# Tuning a nanobody against a PemK/MazF family toxin

The starting design is a 114-residue nanobody that lays all three of its binding loops, the CDRs, across one face of a type II toxin-antitoxin system PemK/MazF family toxin from Bacteroidota. Every structure and binding outcome here is computed by a prediction model, with nothing measured at the bench.

Target: MVINQYDVALVSSEPTAGGDVRPPRPCVIISPNEMNRQVDTLVVAPMTVTSKSYPSRVPVRSNGHTGWVVLDQIRTVDRQQVSQVLGRLSQDETDEIKQVIKELFVD

Starting nanobody: QVQLVESGGGLVQAEGSLRLSCLVSGDISSIYLLGWYRQAPGKQREFVARINDDDYTLYADSVRGRFTISKDNSKKTLYLQMGSLQPEDTAVYYCRLYDGNAYWGQGTQVTVSS

Structure prediction before any mutation:
């Protein structure tokens, strides 16, 4: 499975100690393609249906779904946790994400 | 169809002040972000400031403390109050609306003389 930066992907969580499995949730792949091709881990930002308009959150409408990319919850996941690539964000959406990342994390 | 019309640009001396306006019209999604960008000759367009639906603001480091973004929802107008202007602030300033799609105005020229 090819996983590219700014893909929207279904990411499963690790099972709990009790064996409970949470449903996979959509996430945006934030890690660059050089990393995505060489390393077993990915950096992702989760997506949610509703959110306050915090500076760290980006509204998106790609694939007919309205939601929020939650950049204040960026995390690493194992490549094996990605079950499906659902699509890609638009250029306008990725440009907005890049801008927010720059202003939040890069001096 | 979203339209953005900037106004308020002009020539100003260093340390001066200027206020830009952006009138927003057309069919807008219920969730949107408004902001200002600028482009100096020979440079890429760069972020200046943004204001979100809940009035959270974000500023580029180069303008923080000197510029203030605000909006008036009843007038559908975005503002940029620019203070302590320097020659490096010389650029075409663009209003931007983002609602999943990006919309840009035509720009207004700001020129800061030394």
């Amino acid at each position: 499975m090819v996983i590219n930066q700014y893909d929207v992907a279904l990411v499963s969580s690790e099972p709990t100690a009790g064996g409970d499995v949470r449903p996979p949730r959509p996430c945006v792949i934030i890690s660059p393609n050089e990393m995505n091709r060489q390393v077993d881990t990915l950096v992702v930002a989760p997506m949610t249906v509703t959110s306050k308009s915090y500076p760290s959150r980006v509204p998106v409408r790609s694939n007919g779904h309205t939601g929020w990319v939650v950049l204040d919850q960026i995390r690493t996941v194992d490549r094996q946790q990605v079950s499906q690539v659902l699509g890609r964000l638009s250029q306008d959406e990725t440009d907005e994400i890049k801008q927010v990342i720059k202003e939040l994390f890069v001096d | 169809q979203v339209q953005l019309v900037e106004s308020g640009g002009g020539l100003v001396q260093a340390e001066g002040s200027l206020r830009l306006s952006c009138l927003v019209s057309g069919d807008i999604s219920s969730i949107y972000l408004l902001g200002w960008y600028r482009q100096a000759p020979g440079k890429q367009r760069e972020f200046v400031a943004r204001i979100n639906d809940d009035d959270y603001t974000l500023y580029a480091d180069s303008v923080r403390g000197r510029f203030t973004i605000s909006k008036d929802n009843s007038k559908k107008t975005l503002y940029l109050q620019m203070g302590s202007l320097q020659p490096e602030d010389t650029a075409v300033y663009y209003c931007r609306l983002y609602d999943g799609n990006a919309y840009w105005g035509q720009g207004t020229q700001v020129t800061v003389s030394s």

Residues are numbered sequentially along each chain, not by an antibody scheme. In CDR1, the binder's I31 rests on target P59 and W68. CDR2 follows the target's S53–P55 loop, while CDR3 reaches from target P59 and R61 to the helix carrying D92, E93 and E96. Binder R50 and R96 both form salt bridges with target E96.

Each round modifies the parent sequence, meaning the best design up to that point.

## The contacts around target P59 and P55

What does I31→T do to binding? It weakens predicted binding. Isoleucine offers a nonpolar surface to the rings of target P59 and W68, whereas threonine is smaller and more polar. That probably suits the patch less well, though the model cannot place this variant reliably.

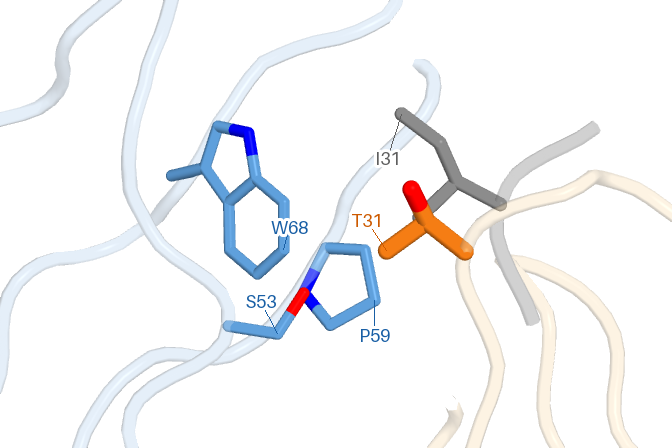
I31→T near target S53, P59 and W68, with the old side chain gray, the new one orange and target residues blue. These views use one predicted model apiece and draw its polar contacts as dashes; the text goes by what most predictions agree on, which may be fewer bonds.

If we introduce Y56→P, should we expect the binder to improve? No, expect a decline. The tyrosine lies against target S53, Y54 and P55, and the proline version has no dependable pose. Proline removes a broad aromatic surface and constrains the backbone, and either could matter.

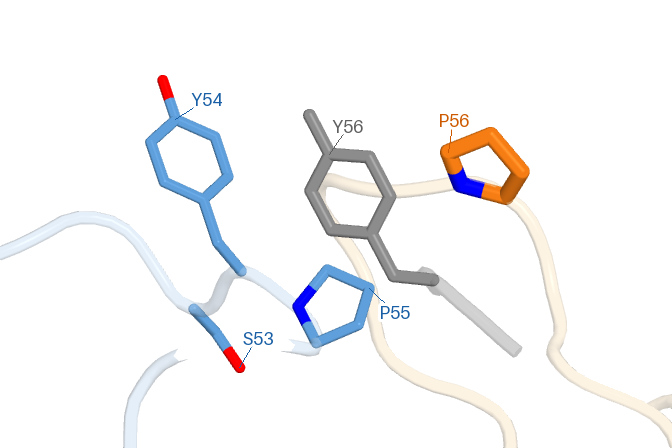
Y56→P beside target S53, Y54 and P55.

## CDR3, target R61 and the acidic helix

Is the binder better, worse or equivalent with D99→Q? Worse, the model predicts. The aspartate forms a salt bridge and a backbone hydrogen bond with target R61. The variant's placement is uncertain, but glutamine is neutral, so the missing charge pair is a likely cause.

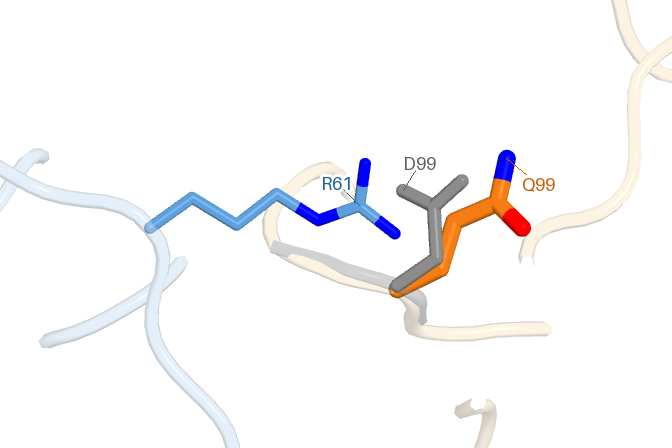
D99→Q next to target R61.

How does N101→D affect binding? It strengthens predicted binding, and the change enters the parent sequence. The asparagine only grazes target R61 and D92. Aspartate makes a salt bridge with R61, which may outweigh the cost of bringing a negative charge close to D92.

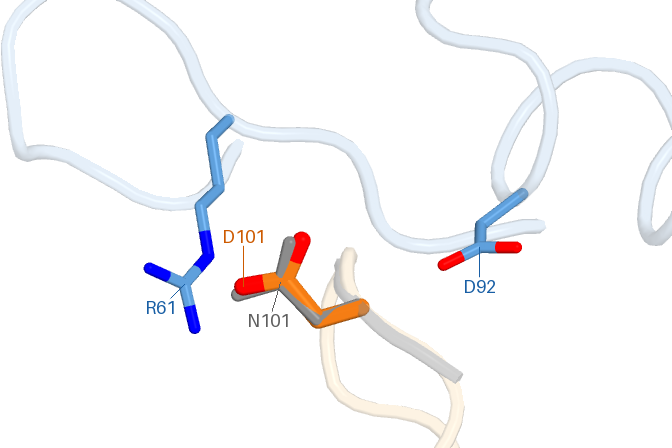
N101→D with target R61 and D92.

Should we expect Y98→F to help? No, a decline is predicted. The tyrosine sits against target V58, P59, D92, E93 and E96 and hydrogen-bonds to the backbone of P59. Phenylalanine keeps the ring but lacks the hydroxyl, and no trustworthy complex emerges. This parent sequence may depend on that hydrogen bond.

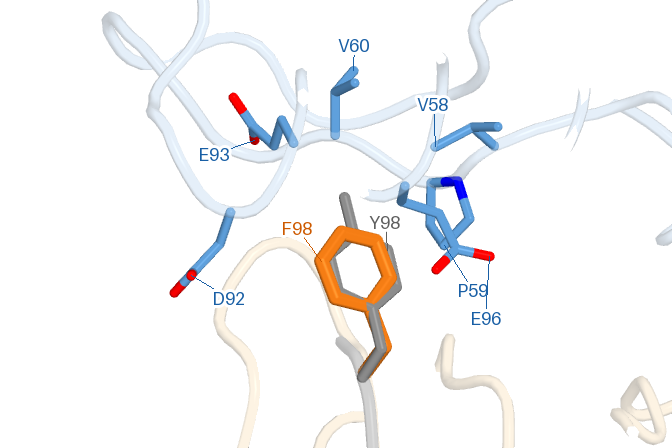
Y98→F among target V58, P59, V60, D92, E93 and E96.

## Across the three binding loops

Do N52→R, L58→Y and Y98→F together make a better, worse or equivalent binder? A far better one by prediction, and all three are carried forward. The binder's N52 contacts target S53 and Y54, while the longer arginine lies along S53–P55, hydrogen-bonding to S53 and to the backbones of Y54, P55 and R57. Its several donor groups suit a loop with exposed carbonyls.

The binder's Y58 rests on target E103 as leucine does, and F98 keeps most of the tyrosine's packing without the hydrogen bond. Elsewhere, binder R50 gains a salt bridge to target E103 and I31 gains contact with target P59 and G67, while F47 leaves the helix. The arginine's network is an appealing explanation, but no variant isolates it. Evidently the hydroxyl at binder position 98 is dispensable in this company.

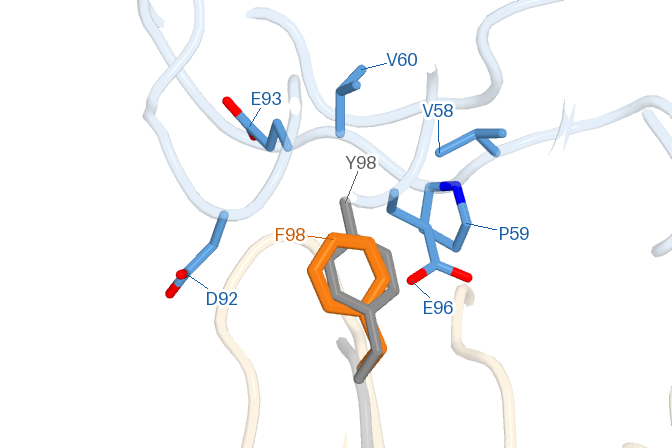
Y98→F shown with target V58, P59, V60, D92, E93 and E96.

What does I31→T do in this new parent sequence? It greatly weakens predicted binding. The isoleucine now touches target P59, T66, G67 and W68, and threonine again leaves the model unsure of the fit. The site seems to need nonpolar bulk in both backgrounds.

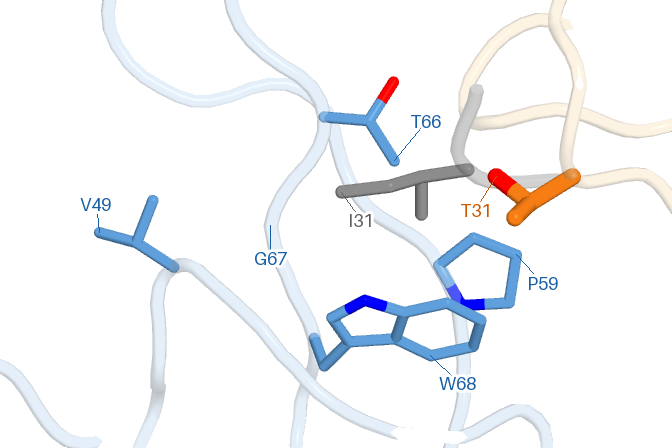
I31→T near target V49, P59, T66, G67 and W68.

If we introduce T57→I, should the binder improve? No, expect a steep decline. Neither residue makes a consistent target contact. Binder I31 loses its packing against target P59, T66 and G67, while A102 picks up target D92. This suggests an indirect shift in how the nanobody sits, though the contacts do not show its cause.

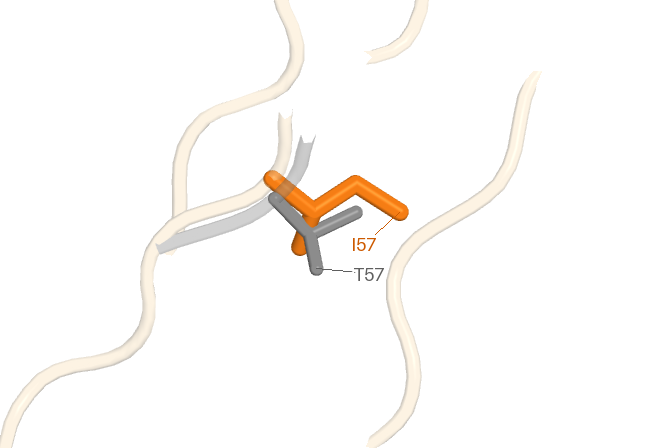
T57→I, with the old binder laid onto the new pose and no target residue close enough to draw.

Taken together, are I31→P, R52→T and A102→F better, worse or equivalent? Far worse in the model, which finds no convincing arrangement. The changes replace the isoleucine on target P59 and W68, shorten the side chain that follows the target's S53–R57 stretch, and put a large ring where alanine just brushes target D92. The blame cannot be divided among them.

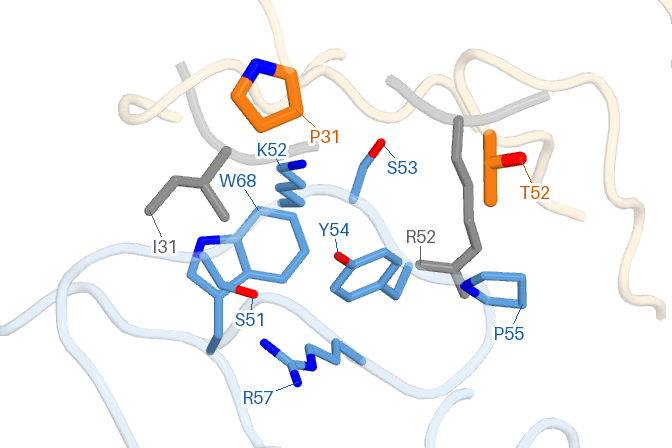
R52→T and I31→P with target S51, K52, S53, Y54, P55, R57 and W68.

What happens with D53→N, D54→A and G100→L? Predicted binding falls sharply, and the new contacts cannot be read reliably. In the parent sequence, D53 touches target S53, D54 pairs with target K52, and G100 skims target P59–R61 and the start of the helix. Leucine might crowd that space or distort CDR3, but two negative charges disappear at the same time.

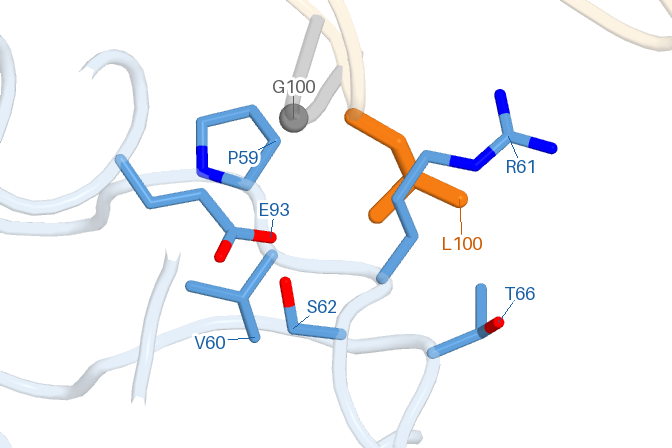
G100→L laid onto the earlier design's pose, near target P59, V60, R61, S62, T66 and E93.

## The ring and charges of CDR3

Would F98→H be expected to improve the binder? No, expect a large decline. Phenylalanine lies between target P59 and the helix residues D92, E93 and E96. The histidine variant has no clear binding mode, perhaps because a smaller, more polar ring fills this space poorly.

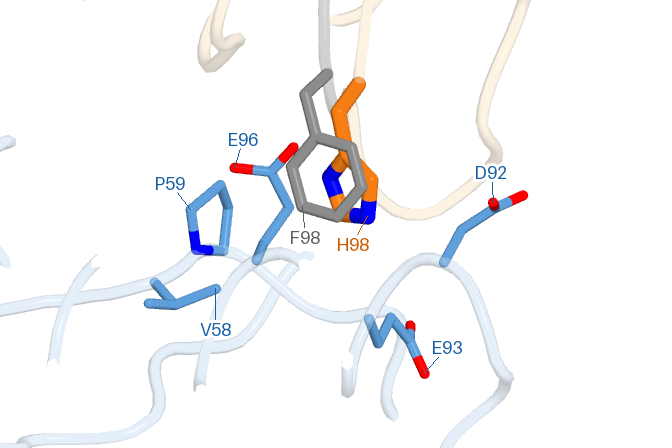
F98→H among target V58, P59, D92, E93 and E96.

Does D99→L leave the binder better, worse or about the same? Much worse, according to the model, and with no settled position. The aspartate lies against target R61 and pairs with its charge, which leucine cannot do. As with glutamine, the result points to a need for negative charge here.

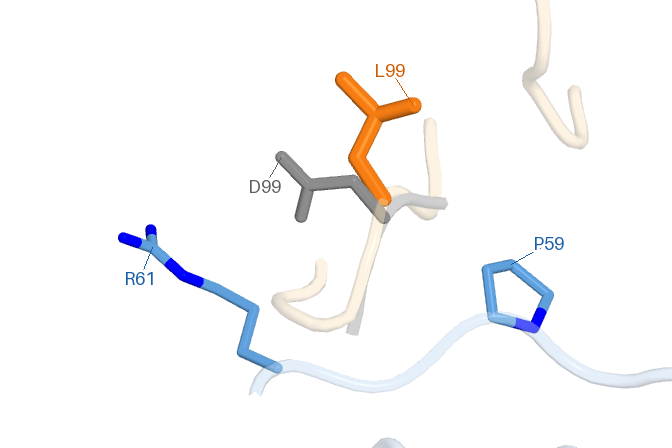
D99→L beside target P59 and R61.

What does D101→S do to binding? It weakens predicted binding substantially. In this parent sequence, D101 no longer shows its salt bridge to target R61 and sits near the like charge of target D92, so the local contacts do not explain the loss. Serine hardly reaches D92. Farther away, binder I31 loses target T66 and G67 while F47 and A102 gain helix contacts, hinting at a wider shift.

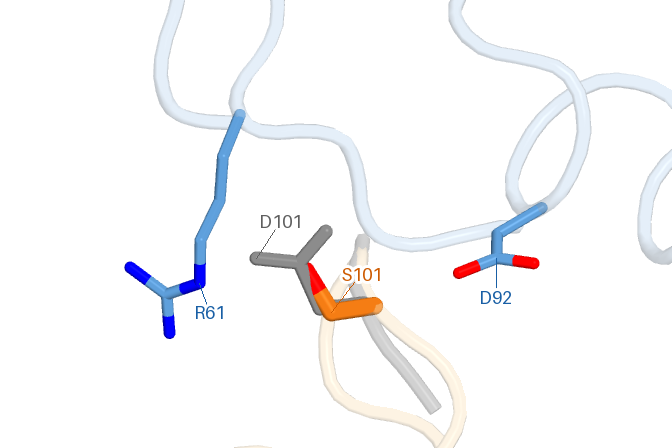
D101→S with target R61 and D92.

## The W68 patch and the edge of CDR2

If we combine I31→T, D54→E and F98→P, should we expect improvement? No, expect a severe drop, with no credible pose to inspect. Glutamate keeps the charge that pairs with target K52, but proline removes the aromatic ring between target P59 and the helix. Threonine at the W68 patch is already unfavorable alone, so this round says little about glutamate.

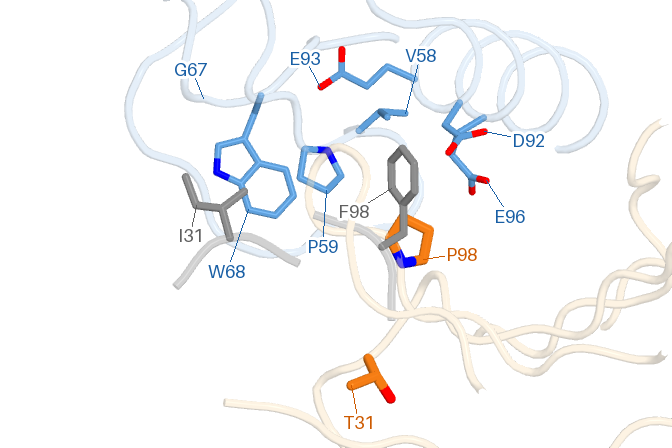
F98→P and I31→T with target V58, P59, G67, W68, D92, E93 and E96.

Is I31→L better, worse or equivalent? It is predicted to be far worse. Isoleucine fits against target P59, T66, G67 and W68, yet the model cannot seat the leucine variant with any certainty. The two have the same size and similar greasiness but branch differently, so shape appears to matter too.

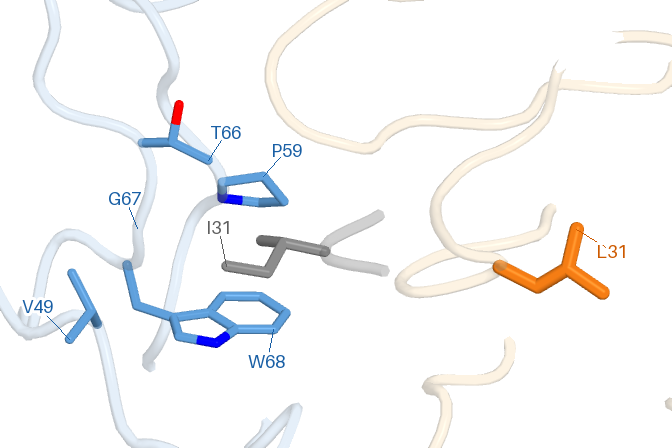
I31→L laid onto the earlier design's pose, near target V49, P59, T66, G67 and W68.

How does D54→P affect binding? It strengthens predicted binding, and the change is kept. The aspartate's salt bridge to target K52 disappears, and proline makes no lasting target contact. Binder A102 gains a backbone hydrogen bond to target D92, while I31 and D53 lose some packing. These contacts do not readily explain the gain, though proline may hold CDR2 in a useful shape.

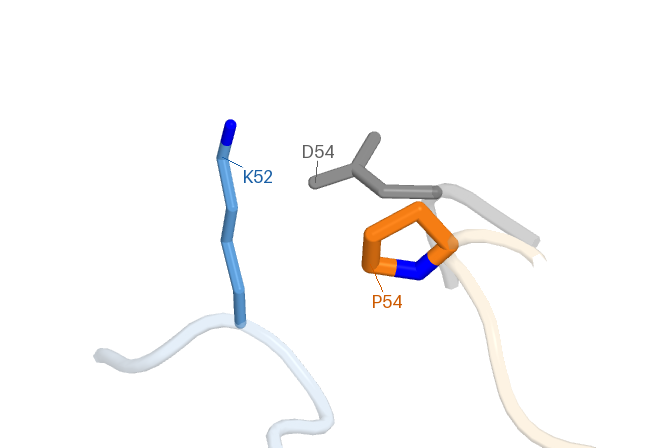
D54→P near target K52.

## What this toxin wants from a binder

The best design carries N52→R, D54→P, L58→Y, Y98→F and N101→D. It is predicted to bind far better than the start, and its interface is modelled with confidence.

Final nanobody: QVQLVESGGGLVQAEGSLRLSCLVSGDISSIYLLGWYRQAPGKQREFVARIRDPDYTYYADSVRGRFTISKDNSKKTLYLQMGSLQPEDTAVYYCRLFDGDAYWGQGTQVTVSS

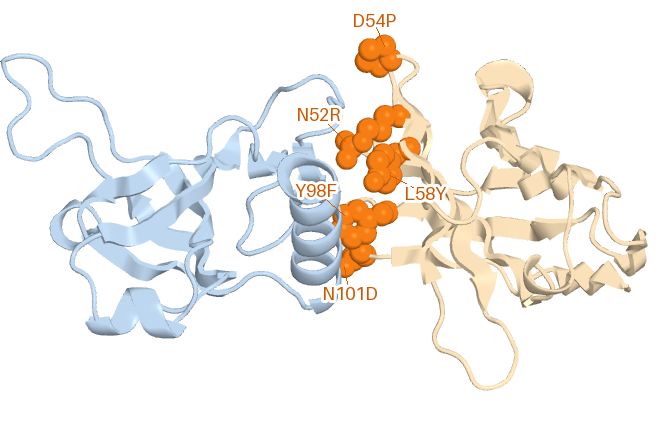
The whole final complex, with the target pale blue, the binder pale orange and side chains that differ from the start as orange spheres.

The predictions favor close packing around target P59, supplied by isoleucine at binder position 31 and an aromatic ring at 98. Phenylalanine serves there alongside R52 and Y58, although tyrosine does better without them. Along the target's S53–R57 stretch, the favored binder offers hydrogen bonds from R52 and a flat surface from Y56.

The predictions also favor matched charges, with binder D99 against target R61, and binder R50 and R96 against the acidic helix. Binder Y58 adds packing on target E103 and a hydrogen bond to D107. Aspartate at binder position 101 and proline at 54 are preferred for reasons their final contacts leave unclear.

The binder changes to avoid are threonine or leucine at 31, proline at 56, isoleucine at 57, histidine at 98, and neutral replacements for the aspartates at 99 and 101.